# Side-chain changes in a minibinder against a DUF2169 protein

The site on this DUF2169 domain-containing protein from Pseudomonadota posed a mixed chemical problem. Aromatic and aliphatic side chains lay among hydroxyls, charged groups and exposed loop backbone, so a binder had to cover nonpolar surface while replacing the water around polar atoms.

Target sequence: MSQPRFPYPLQPLRVPGGWHITVNTLFEVEPGPDTMQWFSSALLLWGSCRDTGYCFNSHFEPEDDPDGEFVLEMGKVQYDRHGKIVRGSDAFLGEFRTRSKAAFIARVELFMQDPAA

Starting minibinder, 94 residues: GKLVMTFLIDKNANEIIPMLPEVVDNLNVSGGMAIVEEDGIVRVSTNVGDADKEVTEEELANAIRRAFKAVGFEIDDADFDELIFALAKAVKRR

Computed backbone of the complex, before any changes:
């Protein structure tokens, strides 16, 4: 793609094999008074590994607060033979909160590299 | 009021931003859907239910699939399933 249509490109992430980022609205910009619209997505990042069932969700809260936090929710699901999540199978593995975008990215990448740790 | 979800869709990059749900007190998402397109970005807003009731995953999926079809955004079934699973959690969180 030659140029993004949104004002910022997506934040580069190191995504290991087997992982899929189904929703990516994390742009290459820091939260601030003039950028909060880019952190108000219902799903900041959503990723999963079908082979293992590990998955994560994320958002930024409070909404519209430049001093808010990135919230990473880590979990595990079962997939059926059609690639769909078996409802009721999800398990919560933990939550990580930080005001630092760099720390959030590092934790997301760490989870994808070693989700059982 | 009505619970409305908005998606910003970049059809050239096949990218989507699902915005946080809003309660619309003015009731002007008539027909249940509003679509605006400018410079290759489509903003589609759709009614996903009533603000004072629990929105089921089925209601959410039906409304969003209709919206995606109306704007020509294609997504495979497995990705759509994951999107709905994740969005249902986000809707409950609000």
């Amino acid at each position: 793609m030659s140029q993004p249509r949104f004002p910022y490109p997506l934040q580069p992430l190191r995504v290991p094999g087997g992982w899929h980022i189904t929703v990516n609205t994390l742009f290459e910009v820091e939260p601030g008074p003039d950028t909060m619209q880019w952190f108000s997505s219902a799903l900041l990042l959503w990723g999963s590994c079908r082979d293992t069932g590990y998955c994560f969700n994320s958002h930024f809260e409070p909404e519209d607060d430049p001093d808010g936090e990135f919230v990473l929710e880590m979990g595990k699901v079962q997939y059926d033979r059609h690639g769909k999540i078996v409802r009721g199978s999800d398990a919560f593995l933990g939550e990580f909160r930080t005001r630092s975008k760099a720390a959030f990215i590092a934790r997301v990448e760490l989870f994808m590299q070693d989700p059982a740790a | 009021g009505k619970l409305v979800m908005t998606f910003l869709i970049d059809k050239n990059a096949n990218e989507i931003i699902p915005m946080l749900p809003e309660v619309v007190d003015n009731l002007n998402v008539s027909g249940g859907m509003a679509i605006v397109e400018e410079d290759g970005i489509v903003r589609v807003s759709t009614n996903v239910g009533d603000a004072d009731k629990e929105v089921t995953e089925e209601e959410l999926a039906n409304a969003i699939r209709r919206a995606f079809k109306a704007v020509g955004f294609e997504i495979d079934d497995a990705d759509f399933d994951e999107l709905i699973f994740a969005l249902a959690k986000a809707v409950k969180r609000r």

All structures and changes in binding were computed predictions, with nothing measured in a laboratory.

The starting binder laid its second strand against target Phe6, Val23, Thr25 and Phe27, and its second helix across target Leu43, Trp46 and their neighbours. Each mutant was made from, and compared with, the best design so far, called the template.

## 1. L20Y and I41M

Given L20Y and I41M, the mutant was expected to bind about as well as the starting template, which was retained. In a binder loop, Tyr20 kept leucine's packing against target Ala42 and Glu63 but lost the contact and backbone hydrogen bond with Ser40. On the fifth strand, Met41 still met target Phe6 and also reached Arg5. The mutations may have been individually harmless or may have offset each other.

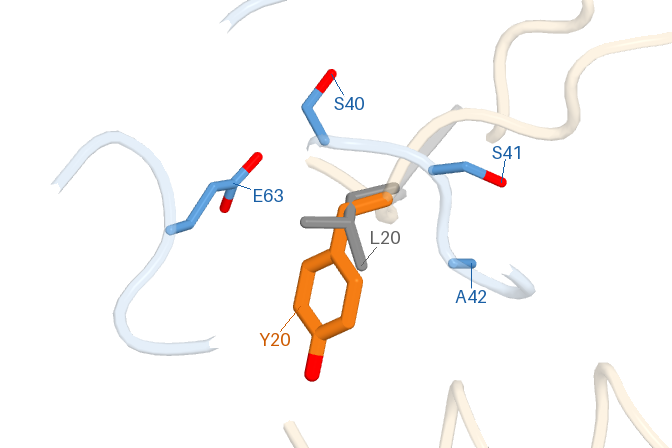
L20Y beside target Ser40, Ser41, Ala42 and Glu63, with the old side chain gray, the new one orange and target residues blue. Dashes in these pictures mark polar contacts in a single prediction; the text counts only contacts that most of the models share.

## 2. L20R

Carrying L20R, the binder was predicted to engage the target more readily, and it became the template. Arg20 still lay against target Ser40, Ala42 and Glu63, and now hydrogen-bonded to the backbone of Phe39, Ser40, Ser41 and Phe60. A guanidinium group can donate to several carbonyls at once, which probably explained its advantage over leucine. Binder Asp10 also gained a salt bridge to target Arg5.

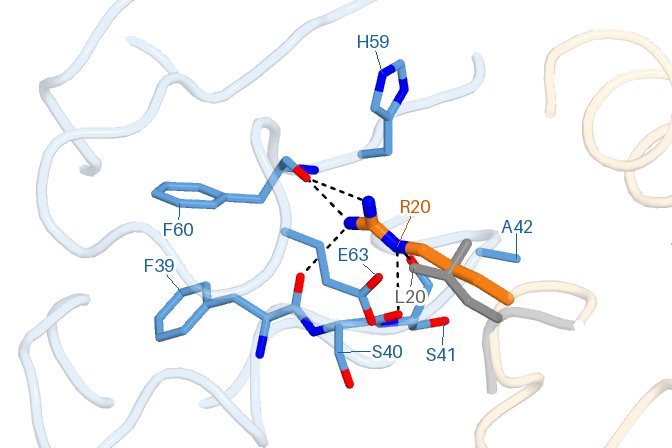
L20R among target Phe39, Ser40, Ser41, Ala42, Phe60 and Glu63.

## 3. E82Y

The E82Y mutant's predicted affinity was far lower than the template's. On the second helix, Glu82 had hydrogen-bonded to target Thr22, Ser48 and Tyr79 and paired with Arg50. Tyrosine rested against target Thr22, Trp46, Ser48 and Ile85 without making those bonds, and binder Asp79 lost its own bridge to Arg50. Packing by a large ring apparently could not replace the polar network, and Glu82 stayed.

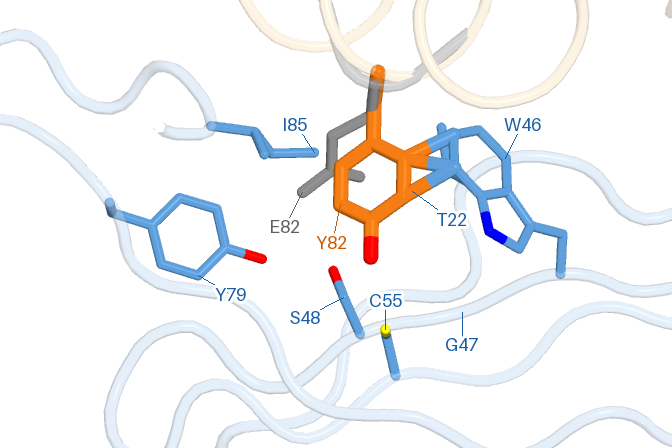
E82Y near target Thr22, Trp46, Ser48, Tyr79 and Ile85.

## 4. D10Y and A86L

With D10Y and A86L, the mutant was expected to fall short of the template. On the first strand, Tyr10 gave up aspartate's contacts with target Arg5 and Phe6 and only grazed Trp38. Helical Leu86 kept target Leu43 and Trp46 and added Asn57, but binder Phe85 lost Trp46. Crowding in the helix was plausible, although its cost could not be separated from that of D10Y. Neither was kept.

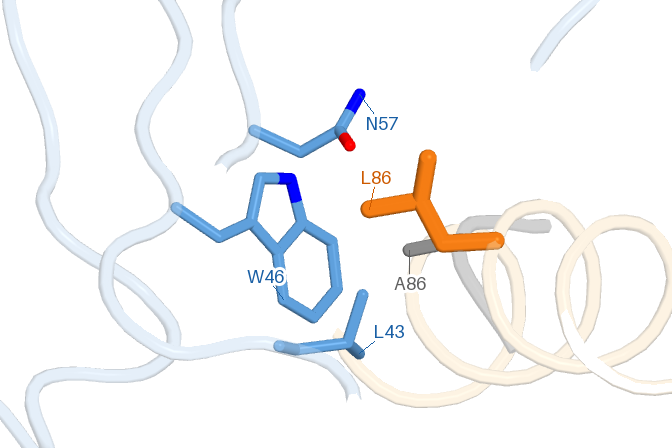
A86L with target Leu43, Trp46 and Asn57.

## 5. I17V and F85H

After I17V and F85H, the modelled binder bound less readily, so the template stood. The shorter Val17 held target Phe6, Thr25 and Phe27 from the second strand but no longer reached Ser41. In the helix, His85 hydrogen-bonded to target Asp90 while losing phenylalanine's contacts with Trp46 and Val77. Both mutations removed nonpolar surface, and either could have been responsible.

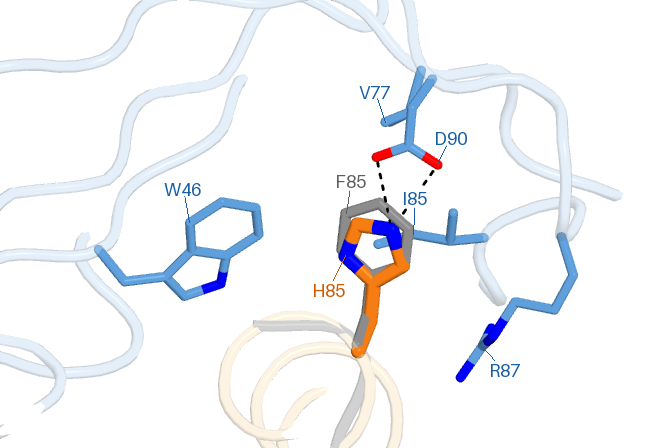
F85H with target Trp46, Val77, Ile85, Arg87 and Asp90.

## 6. I41Q and L83A

For the mutant bearing I41Q and L83A, computed affinity was lower than the template's, and both were dropped. Binder Ile41 had covered target Arg5 and Phe6, whereas the polar glutamine found no lasting partner. Helical position 83 only skimmed the target as either leucine or alanine. The binder shifted on the site, suggesting that one or both hydrophobic residues had helped to seat it.

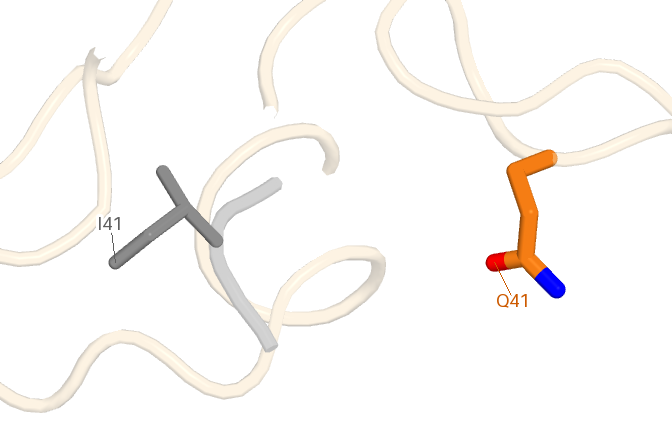
I41Q, with the old binder laid onto the new pose and no target residue near enough to draw.

## 7. A78E and E82H

Given A78E and E82H, the mutant was expected to roughly equal the template and did not replace it. His82 lost glutamate's polar network but stayed against target Trp46 and Tyr79 and hydrogen-bonded to the Gly83 backbone. One helical turn away, binder Glu78 formed a salt bridge with target Arg50, which alanine had scarcely reached. The relocated charge may have compensated, or histidine may have fitted better than tyrosine had.

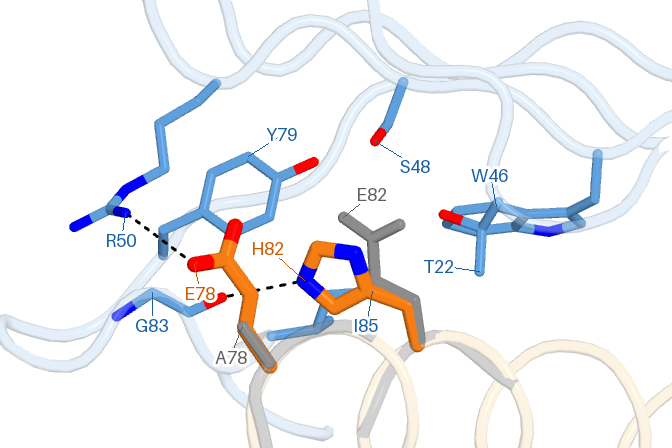
E82H and A78E with target Thr22, Trp46, Ser48, Arg50, Tyr79 and Gly83.

## 8. M19I and D81W

Carrying M19I and D81W, the binder was predicted to bind far less readily and was set aside. Loop position 19 was marginal to the interface before and after. Helical Trp81 retained target Lys84 but lost aspartate's hydrogen bond to the Ile85 backbone and salt bridge to Arg87. Binder Glu57 and Phe85 also parted from that arginine. The contacts pointed toward D81W, though it was never tested alone.

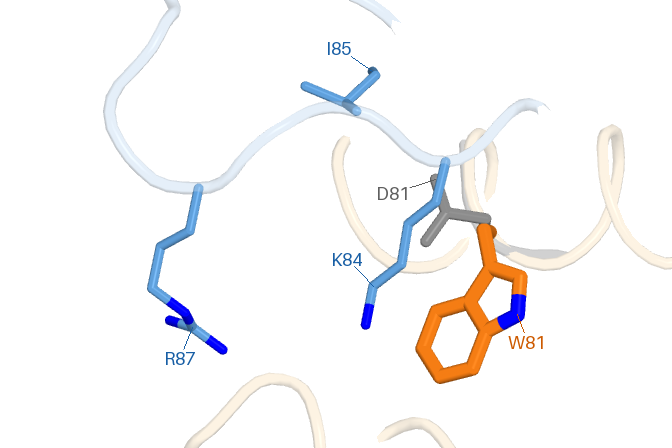
D81W beside target Lys84, Ile85 and Arg87.

## 9. D39E

The D39E mutant's modelled affinity appeared about the same as the template's. Asp39, in a binder loop, had only brushed target Arg5, while the longer glutamate reached Pro4. This peripheral contact seemed to add little, and the mutation was not carried forward.

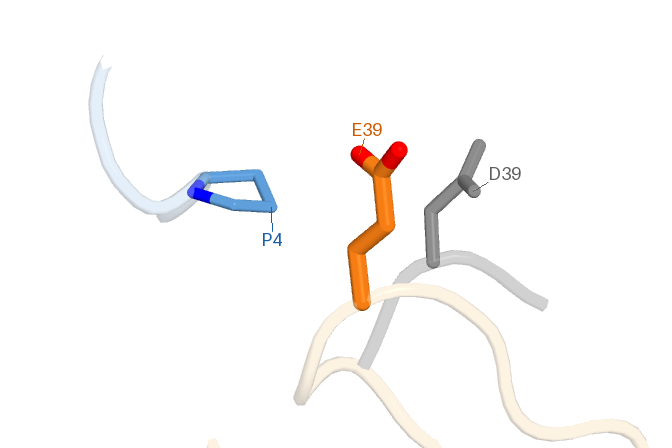
D39E beside target Pro4.

## 10. D39N

With D39N, binding was expected to match the template's closely. Asparagine removed the charge while preserving the size and the glancing contact with target Arg5. Together with D39E, this suggested that the loop's negative charge mattered little here. Asp39 remained.

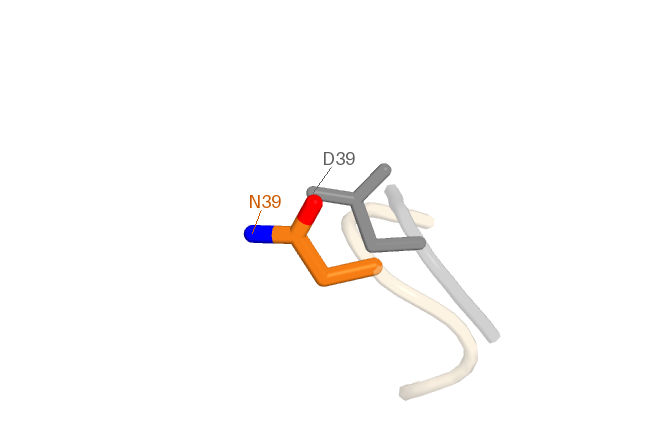
D39N, with no target residue close enough to draw.

## 11. I41K and F85Y

After I41K and F85Y, the binder was predicted to engage the target much less readily, and neither was kept. Lys41 lost isoleucine's hold on target Arg5 and Phe6, perhaps partly through charge repulsion. Tyr85 preserved most of phenylalanine's packing and hydrogen-bonded to target Asp90. The binder nevertheless moved, and its Ile17 left target Thr25 and Phe27. A shift had also accompanied Gln41, casting suspicion on polar residues there without clearing F85Y.

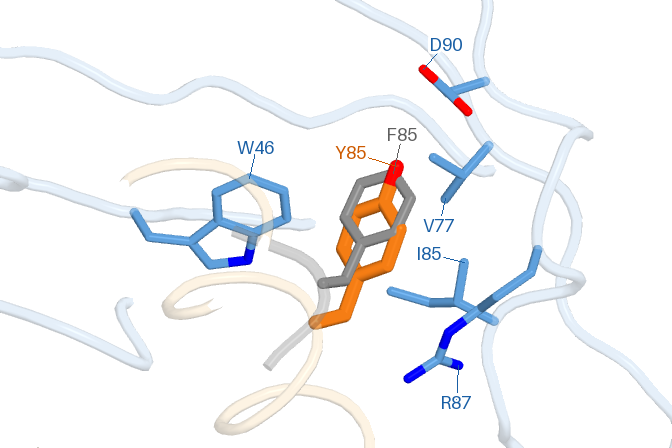
F85Y with target Trp46, Val77, Ile85, Arg87 and Asp90.

## 12. R20M

The R20M mutant's computed affinity was lower than the template's. Methionine still touched target Ala42 and Glu63, but its side chain had no donors for the backbone of Phe39, Ser40, Ser41 and Phe60. Length and flexibility thus seemed insufficient, supporting the view that hydrogen bonding was arginine's advantage. Arg20 was retained.

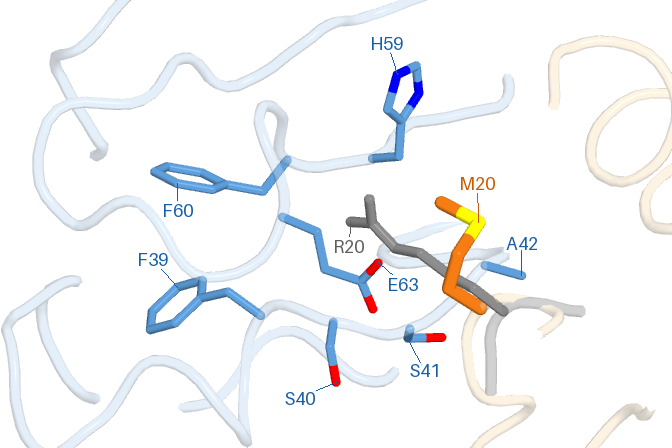
R20M among target Phe39, Ser40, Ser41, Ala42, Phe60 and Glu63.

## 13. E15Q

Given E15Q, the mutant was expected to surpass the template, and the mutation joined L20R. On the second strand, Glu15 had hardly met target Phe6 and Leu10, whereas glutamine settled against both. A neutral amide costs less to desolvate than a carboxylate, which probably suited this nonpolar patch. The salt bridge from binder Asp10 to target Arg5 disappeared, so it was apparently dispensable.

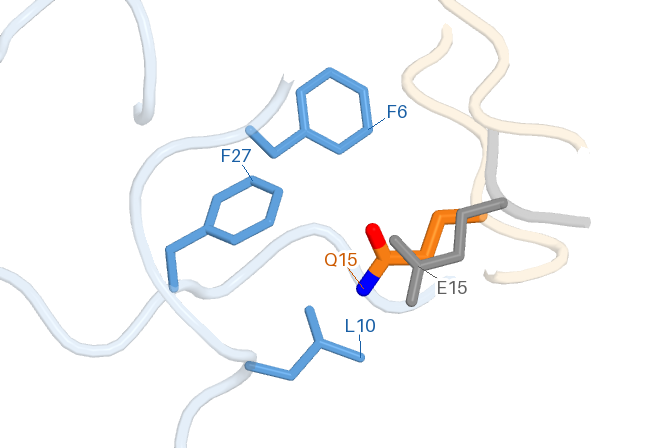
E15Q near target Phe6, Leu10 and Phe27.

## 14. I16F and I17F

Carrying I16F and I17F, the binder was predicted to bind more readily, and both entered the template. Ile16 had only grazed target Thr25, but Phe16 packed against Val23. Binder Phe17 kept target Phe6, Thr25, Phe27, Trp38 and Ser41 and added Ser40. The broader rings likely let the second strand cover this partly aromatic surface more fully, although their separate contributions were unresolved.

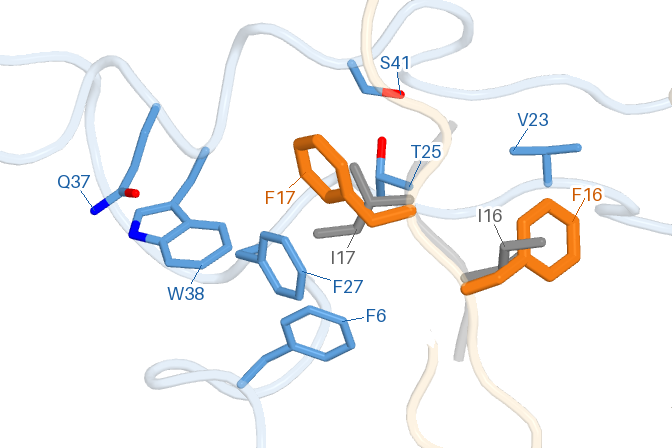
I17F and I16F with target Phe6, Val23, Thr25, Phe27, Trp38 and Ser41.

## 15. P18Y

For P18Y, predicted affinity fell below the template's, so proline stayed. On the second strand, Pro18 had rested on target Val23 while its backbone hydrogen-bonded to Ser41 and Ala42. Tyrosine merely leaned on Ser41. Binder Met19 took over contacts with target Val23 and Ser41, but binder Phe16 lost Val23. The compact, rigid proline had probably held the strand in a better alignment.

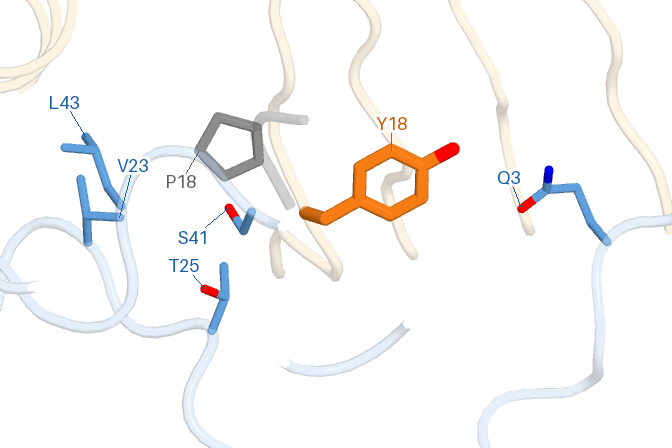
P18Y near target Val23, Thr25, Ser41 and Leu43.

## 16. D10L

With D10L, the mutant was expected to bind about as well as the template and was not adopted. The binder's new leucine touched target Arg5 and Phe6, as aspartate had, and added Pro4. Meanwhile binder Phe17 lost target Phe6, and binder Ile41 lost target Arg5. Packing seemed to have been redistributed without net benefit.

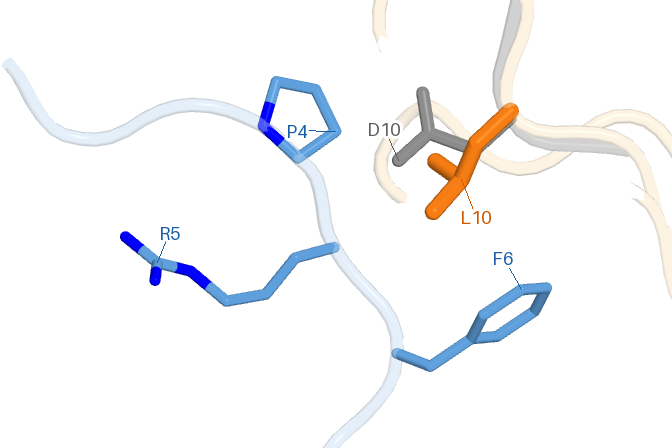
D10L beside target Pro4, Arg5 and Phe6.

## 17. L83Y and A86V

After L83Y and A86V, the modelled binder bound far less readily, and both were dropped. Tyr83 pressed against target Val23 and Leu43, which leucine had only skimmed, and Val86 added target Asn57 to alanine's contacts. Binder Phe16 lost target Val23. These mostly added contacts did not explain so large a decline. Crowding or valine's low helix propensity may have contributed.

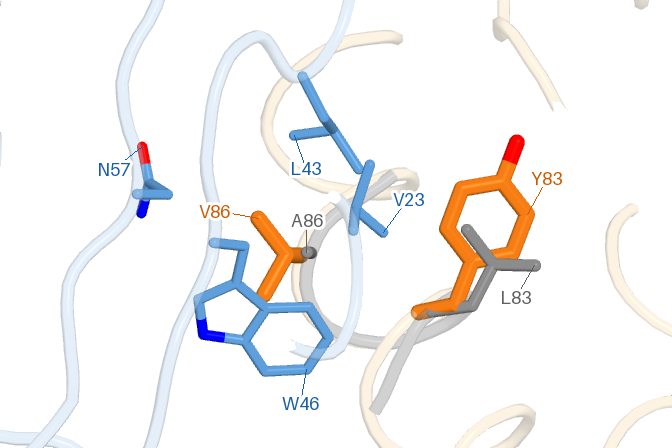
A86V and L83Y with target Val23, Leu43, Trp46 and Asn57.

## The final design and what the site favored

The best design was mutant 14, which combined E15Q, I16F, I17F and L20R. It was predicted to bind far better than the start, with a confidently modelled interface.

Final sequence: GKLVMTFLIDKNANQFFPMRPEVVDNLNVSGGMAIVEEDGIVRVSTNVGDADKEVTEEELANAIRRAFKAVGFEIDDADFDELIFALAKAVKRR

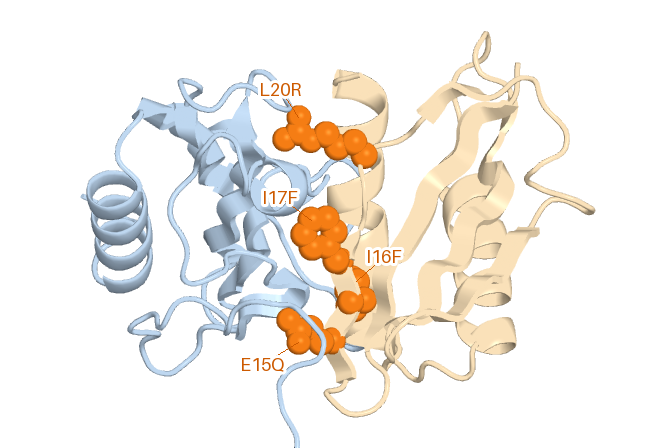
The final complex, with the target pale blue, the binder pale orange and side chains that differ from the start as orange spheres.

Along the binder's second strand, the predictions favored neutral Gln15 near target Phe6, the aromatic pair Phe16 and Phe17 over the adjoining surface, and Pro18 bonded through its backbone to target Ser41 and Ala42. At binder position 20 they favored arginine, with its several donors to the target backbone. Position 41 appeared to need a nonpolar side chain against target Phe6.

In the second helix, they favored keeping Asp81 by target Arg87, Phe85 on target Trp46 and Val77, and an acid within reach of target Arg50, supplied by Glu82 or, alongside His82, by Glu78. Leucine at binder position 10 and conservative changes at 39 made little predicted difference.

The clearest things to avoid were tyrosine at binder positions 18 and 82 and the loss of Arg20. Paired mutations argued, less certainly, against polar residues at 41 or 85, tryptophan at 81, replacing Leu83 and enlarging Ala86.